Student: The target is a Rhodococcus toxin of the type II toxin-antitoxin RelE/ParE family: MIESFADKETERVFHRQFSKKLPQDIQRIARRRLLLVDAATDINDLRVPPGNRLEKLAGDRAGQYSVRINDQYRICFTWRTTAAYNVEITDYH

The starting design is this nanobody: EVQLVESGGGLVQAGESLRLSCAASGSTSGIELMGWYRQPPGKQREGVAAINSDGTTDYAESVKGRFAISKANAKNTVYLQMNSLRPEDTAVYYCKVFVRGKFYWGQGTQVTVSS

How does it sit?

Tutor: Numbering each chain sequentially, the binder's CDR3 residues Phe98 and Phe103 cover the target's Leu36 and Ala39, while Lys96 forms a salt bridge with target Asp45. Binder Leu33, Tyr37 and Ala50 lie against the target's Val48–Pro49 loop, and Asp58 in CDR2 hydrogen-bonds to the backbone of target Gly51. All structures and binding effects here are computed, not measured.

Student: Should I expect the binder changes Leu33 to Ile, Asp58 to Ile and Phe103 to Leu to leave binding intact, or alter it?

Tutor: Alter it, much for the worse, in the prediction. No reliable pose emerges. The design gives up Asp58's hydrogen bond and Phe103's ring and reshapes the side chain touching target Pro49, so the cause is unclear. The start remains the parent sequence, on which the next changes are made.

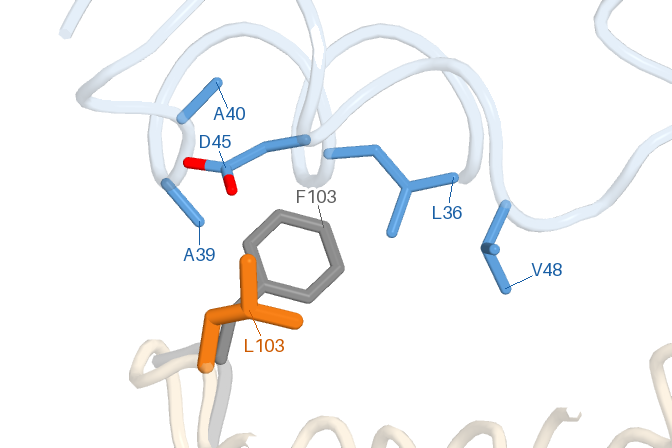
Phe103 to Leu, overlaid on the earlier pose near target Leu36, Ala39 and Asp45, with the old side chain gray, the new orange and the target blue. Throughout, dashed lines are the polar contacts of just the one model drawn; the text goes by what most predictions agree on, which may be fewer bonds.

Student: Can you tell me whether Tyr59 to Asn with Lys96 to Arg damages the interface?

Tutor: Yes, predicted binding suffers badly, and the placement becomes uncertain. Tyr59 only grazes target Pro50, but Lys96 pairs with Asp45 and leans on Val48. Arginine keeps the charge, though its broader tip may fit poorly.

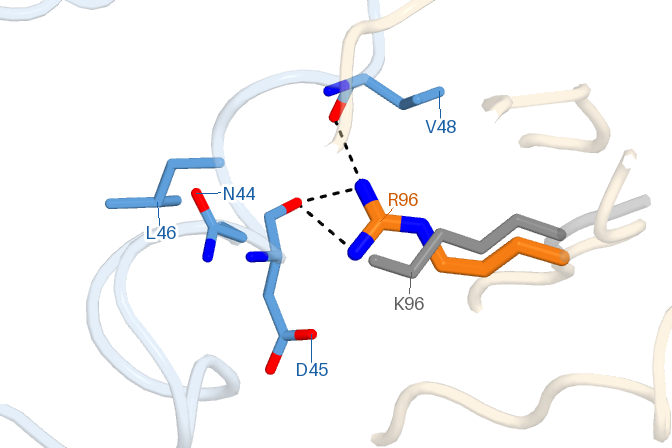
Lys96 to Arg beside target Asp45 and Val48.

Student: Evaluate Gly30 to Ser, Asn52 to Trp and Ser53 to Asp: better binder, worse or equivalent?

Tutor: Better, as modelled. None of the old residues touches the target steadily, and neither does Ser30. In CDR2, however, Trp52 now rests against target Arg32, Leu36 and Pro49, and Asp53 forms a salt bridge with Arg32. Added burial and charge pairing probably help. This becomes the parent sequence.

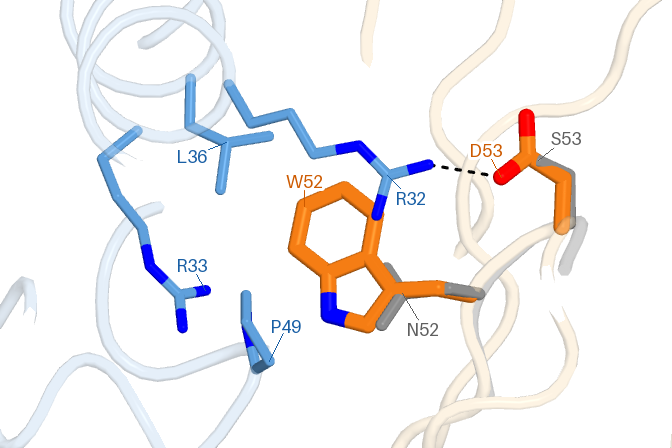
Asn52 to Trp and Ser53 to Asp near target Arg32, Leu36 and Pro49.

Student: Should I expect Asp58 to Arg with Phe103 to Tyr to affect binding?

Tutor: Yes, the prediction is far worse, with no dependable pose. Arginine reverses the charge beside target Pro50 and Gly51, while tyrosine adds a hydroxyl to a ring lying on Leu36, Ala39, Ala40 and Asp45. Either could be responsible.

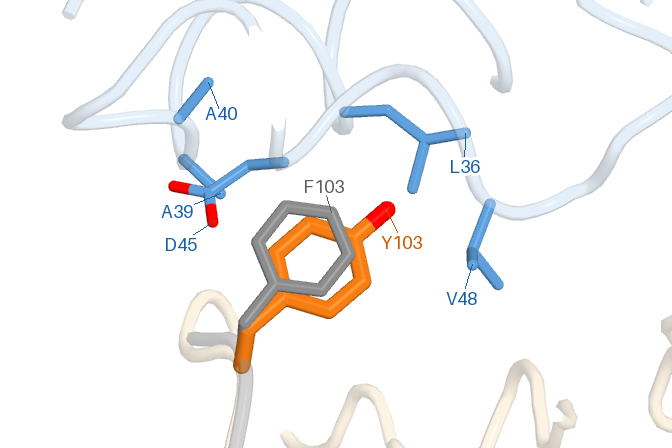
Phe103 to Tyr, overlaid on the earlier pose near target Leu36, Ala39 and Asp45.

Student: Does Trp52 to Tyr with Lys96 to Arg damage the interface?

Tutor: Yes, computed binding falls sharply. Tyr52 hydrogen-bonds to target Arg33 but loses tryptophan's packing. Arg96 keeps the Asp45 salt bridge and bonds to that residue's backbone, yet leaves Val48. Binder Arg45 also loses a bridge to target Asp42, and Phe103 comes off Asp45. The new hydrogen bonds apparently cannot repay these losses.

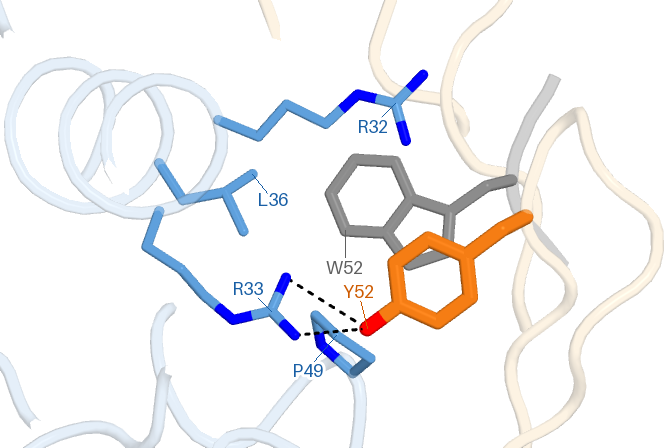
Trp52 to Tyr near target Arg32, Arg33, Leu36 and Pro49.

Student: Evaluate Asp58 to Tyr, Tyr59 to Phe and Phe98 to Tyr: better, worse or equivalent?

Tutor: A far worse predicted binder, which cannot be placed with confidence. Phe98 sits on the target's nonpolar Leu35, Leu36 and Ala39, where a hydroxyl may lack a partner, but Asp58 is gone too.

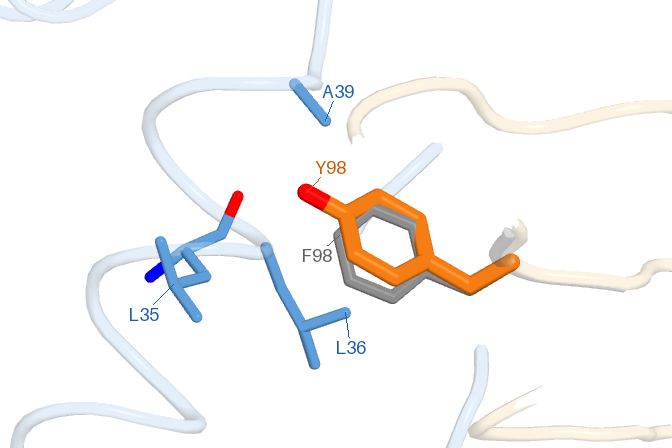
Phe98 to Tyr, overlaid on the earlier pose near target Leu35, Leu36 and Ala39.

Student: Would Trp52 to Phe with Phe98 to Tyr leave binding intact, or alter it?

Tutor: Alter it, greatly for the worse, as computed. The pose is unresolved even with Asp58 present. That adds suspicion to Tyr98, although shrinking the ring against target Arg32, Leu36 and Pro49 could also matter.

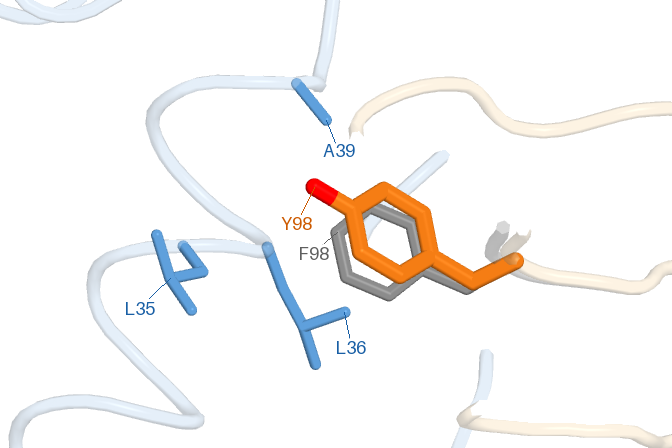
Phe98 to Tyr in this design, overlaid on the earlier pose beside target Leu35, Leu36 and Ala39.

Student: Can you tell me whether Asp54 to Ile with Phe103 to Trp harms the interface?

Tutor: Yes, predicted binding suffers. Asp54 in the parent sequence pairs with target Arg32; isoleucine only brushes it, though binder Glu32 picks up a bridge. Trp103 keeps Leu36 and Ala39 but trades Ala40 and Asp45 for Val48, suggesting that the larger ring sits differently.

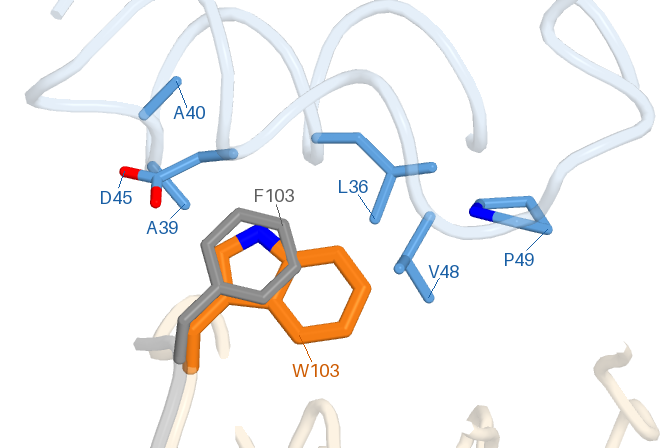
Phe103 to Trp among target Leu36, Ala39, Ala40, Asp45 and Val48.

Student: Evaluate Leu33 to Thr with Tyr59 to Thr: better, worse or equivalent?

Tutor: Far worse in the model, with no settled pose. Threonine offers target Pro49 less nonpolar surface than leucine does. Tyr59 hardly reaches Pro50, but might support the binder's own structure.

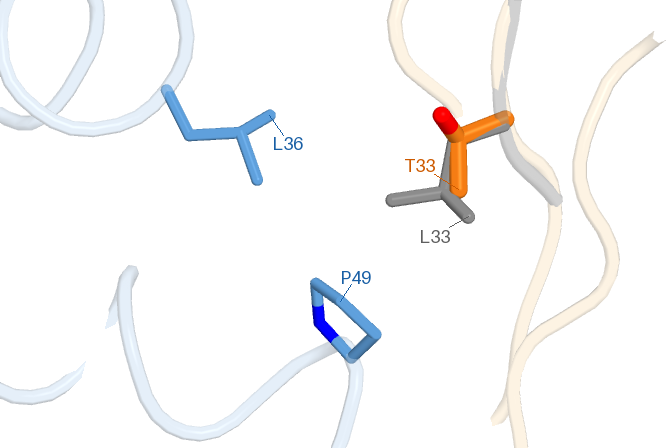
Leu33 to Thr, overlaid on the earlier pose near target Leu36 and Pro49.

Student: Should I expect Trp52 to Phe, Asp53 to Tyr and Gly101 to Asn to alter binding?

Tutor: Yes, much for the worse, by prediction. Phe52 keeps only target Pro49, and Tyr53 loses the Arg32 salt bridge. Asp54's bridge and Asp58's packing against Gly51 also go, while Asn101 merely skims Leu35 and Ala39. The weakened hold on Arg32 is a likely cause.

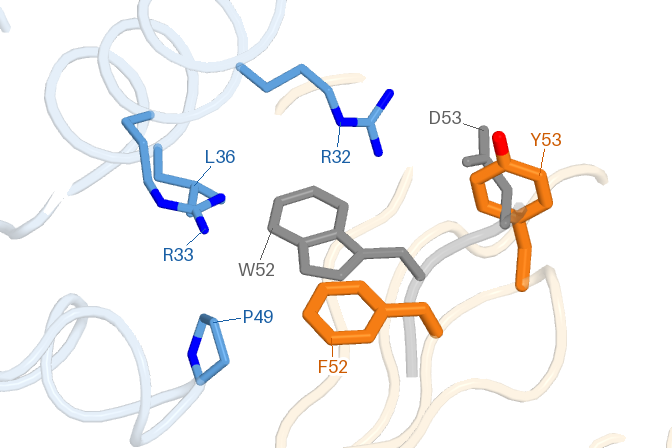
Trp52 to Phe and Asp53 to Tyr near target Arg32, Leu36 and Pro49.

Student: Does Leu33 to Asn with Asp54 to Asn damage the interface?

Tutor: Yes, modelled binding suffers greatly. Polar Asn33 scarcely meets target Pro49, neutral Asn54 lets go of Arg32, and Lys96 loses its bridge to Asp45. Both packing and charge pairing appear weakened.

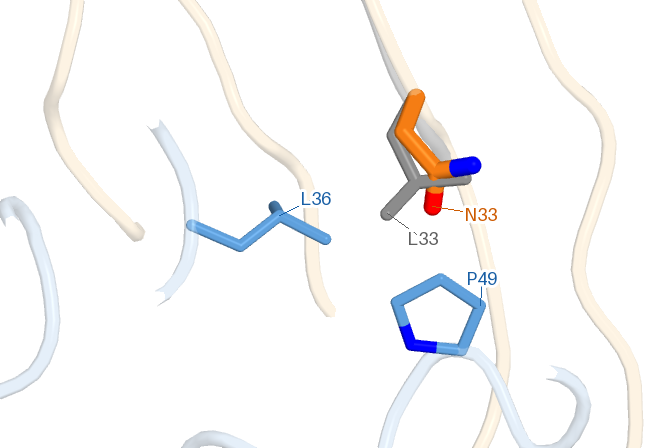
Leu33 to Asn near target Leu36 and Pro49.

Student: Evaluate Gly101 to Arg with Lys102 to Arg: better, worse or equivalent?

Tutor: A better binder, as predicted. Both old CDR3 residues just graze target Ala39, as Arg102 still does. Arg101 now lies along Leu35, and that packing may outweigh having the target's positive Arg31 nearby. Both changes join the parent sequence.

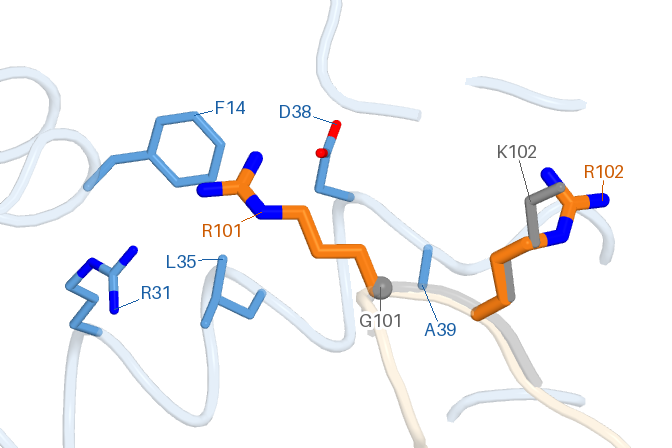
Gly101 to Arg and Lys102 to Arg near target Arg31, Leu35 and Ala39.

Student: Should I expect Leu33 to Trp with Asp54 to Gly to leave binding intact, or alter it?

Tutor: Alter it, for the better, in the prediction. Leucine reaches only target Pro49, whereas Trp33 spans Leu36, Val48 and Pro49, plausibly filling that nonpolar patch. Asp54 by now only brushes Arg32, so glycine probably sacrifices little. Binder Glu32 gains a bridge to Arg32, Trp52 shifts from Leu36 to Arg33, and binder Arg45 meets target Asn44. This is the new parent sequence.

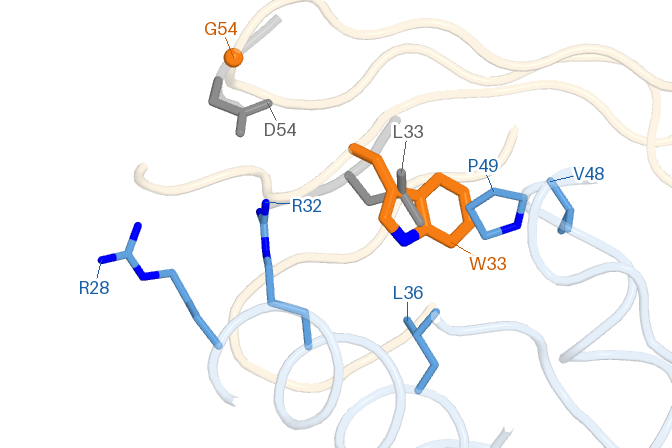
Leu33 to Trp and Asp54 to Gly near target Arg32, Leu36, Val48 and Pro49.

Student: Can you tell me whether Ser29 to Tyr, Glu32 to Asp and Trp52 to Phe damage the interface?

Tutor: Yes, expected binding suffers. Position 29 has no steady contact either way. Asp32 loses the bridge to target Arg32, perhaps being too short, and Phe52 keeps Pro49 but releases Arg32 and Arg33. Asp58 also stops packing against Gly51.

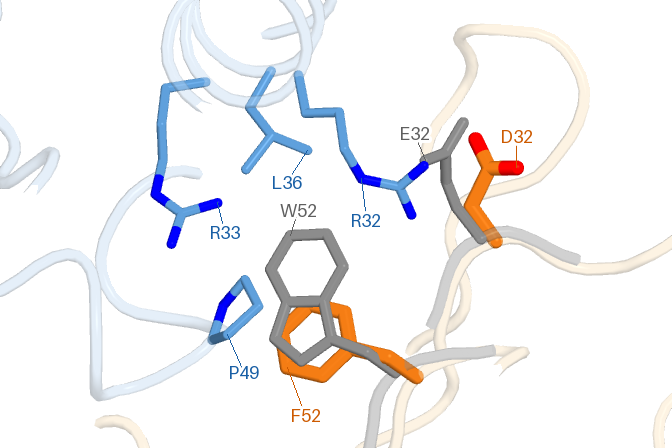
Trp52 to Phe and Glu32 to Asp near target Arg32, Arg33 and Pro49.

Student: Evaluate Asp58 to Ser, Tyr59 to Arg and Arg101 to Tyr: better, worse or equivalent?

Tutor: Far worse, as computed, with no trustworthy pose. Serine may be too short to bond to target Gly51, but the residues beside Pro50 and Leu35 differ as well.

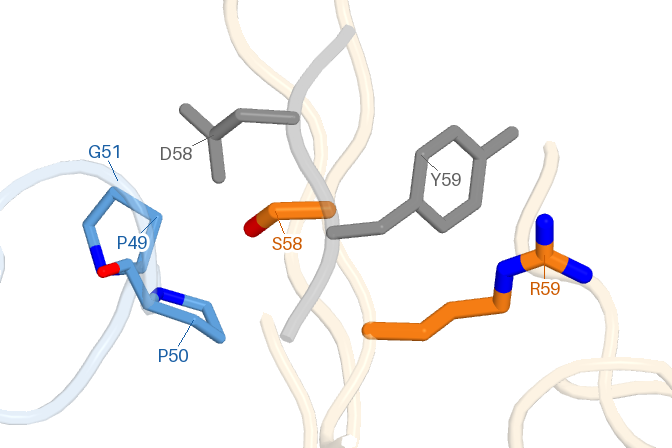
Asp58 to Ser and Tyr59 to Arg beside target Pro49, Pro50 and Gly51.

Student: Would Asp53 to Glu with Asp58 to Asn leave binding intact?

Tutor: No, the prediction is far worse and the placement uncertain. Glu53 keeps the charge that pairs with target Arg32 but is longer; Asn58 keeps its size beside Gly51 but is neutral. Precise reach or charge may matter, though the contacts cannot say which.

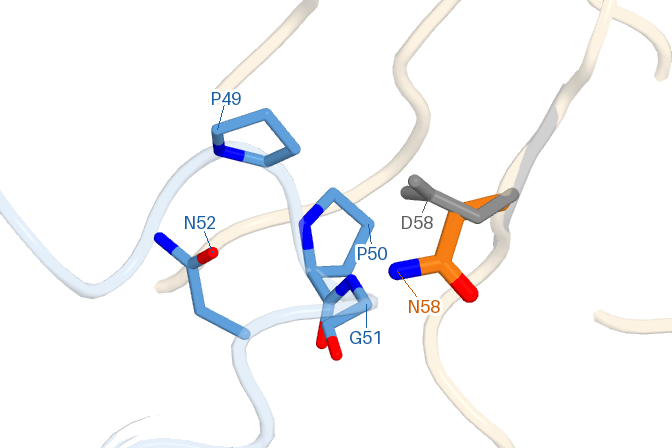
Asp58 to Asn, overlaid on the earlier pose near target Pro50 and Gly51.

Student: Does Asp58 to Leu with Arg101 to Val damage the interface?

Tutor: Yes, predicted binding drops steeply, and no clear pose remains. Leucine's side chain cannot hydrogen-bond to target Gly51, and valine has less reach toward Leu35.

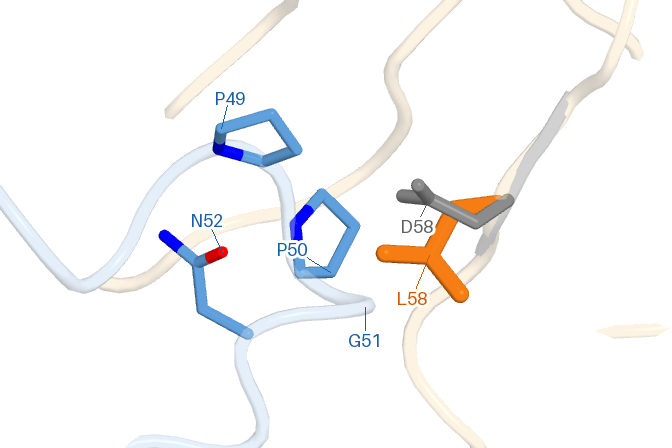
Asp58 to Leu, overlaid on the earlier pose near target Pro50 and Gly51.

Student: Evaluate Asp53 to Glu, Asp58 to Lys and Phe103 to Pro: better, worse or equivalent?

Tutor: Far worse in the model, again without a reliable pose. The design lengthens the partner of target Arg32, reverses the charge beside Gly51 and removes the aromatic ring from Leu36 and Ala39. Proline may also distort CDR3.

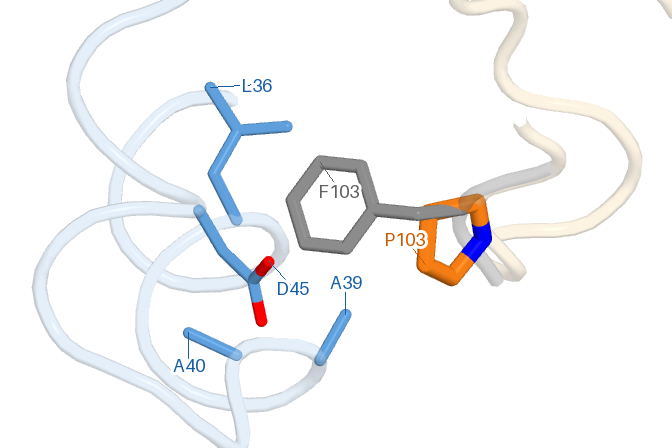
Phe103 to Pro, overlaid on the earlier pose near target Leu36, Ala39 and Asp45.

Student: Which design is best overall?

Tutor: The one carrying Ser30, Trp33, Trp52, Asp53, Gly54, Arg101 and Arg102. It has a confidently modelled interface and is predicted to bind far better than the start: EVQLVESGGGLVQAGESLRLSCAASGSTSSIEWMGWYRQPPGKQREGVAAIWDGGTTDYAESVKGRFAISKANAKNTVYLQMNSLRPEDTAVYYCKVFVRRRFYWGQGTQVTVSS

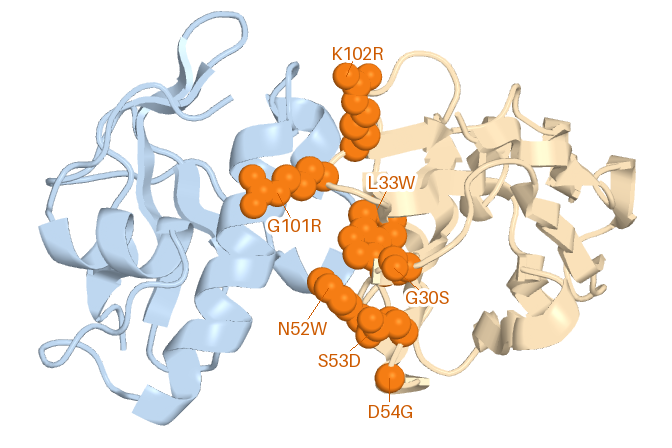
The final complex, with the target pale blue, the binder pale orange and side chains that differ from the start as orange spheres.

Student: What does this target want from a binder?

Tutor: The predictions favor broad nonpolar cover for the target's Leu35, Leu36, Ala39, Val48 and Pro49, supplied by binder Trp33, Trp52, Phe98 and Phe103, with Arg101's long side chain at the edge. Around that, they favor Glu32 and Asp53 facing target Arg32, Lys96 and framework Arg45 facing target Asp45, and Asp58 bonded to Gly51's backbone.

They disfavor designs with smaller rings at 52, small or polar residues at 33, tyrosine at 98, arginine at 96, or replacements for Tyr59 or Phe103. Above all, every design lacking Asp58 loses its predicted pose. Since changes always come in groups, these preferences are inferences, and no single residue's contribution is established.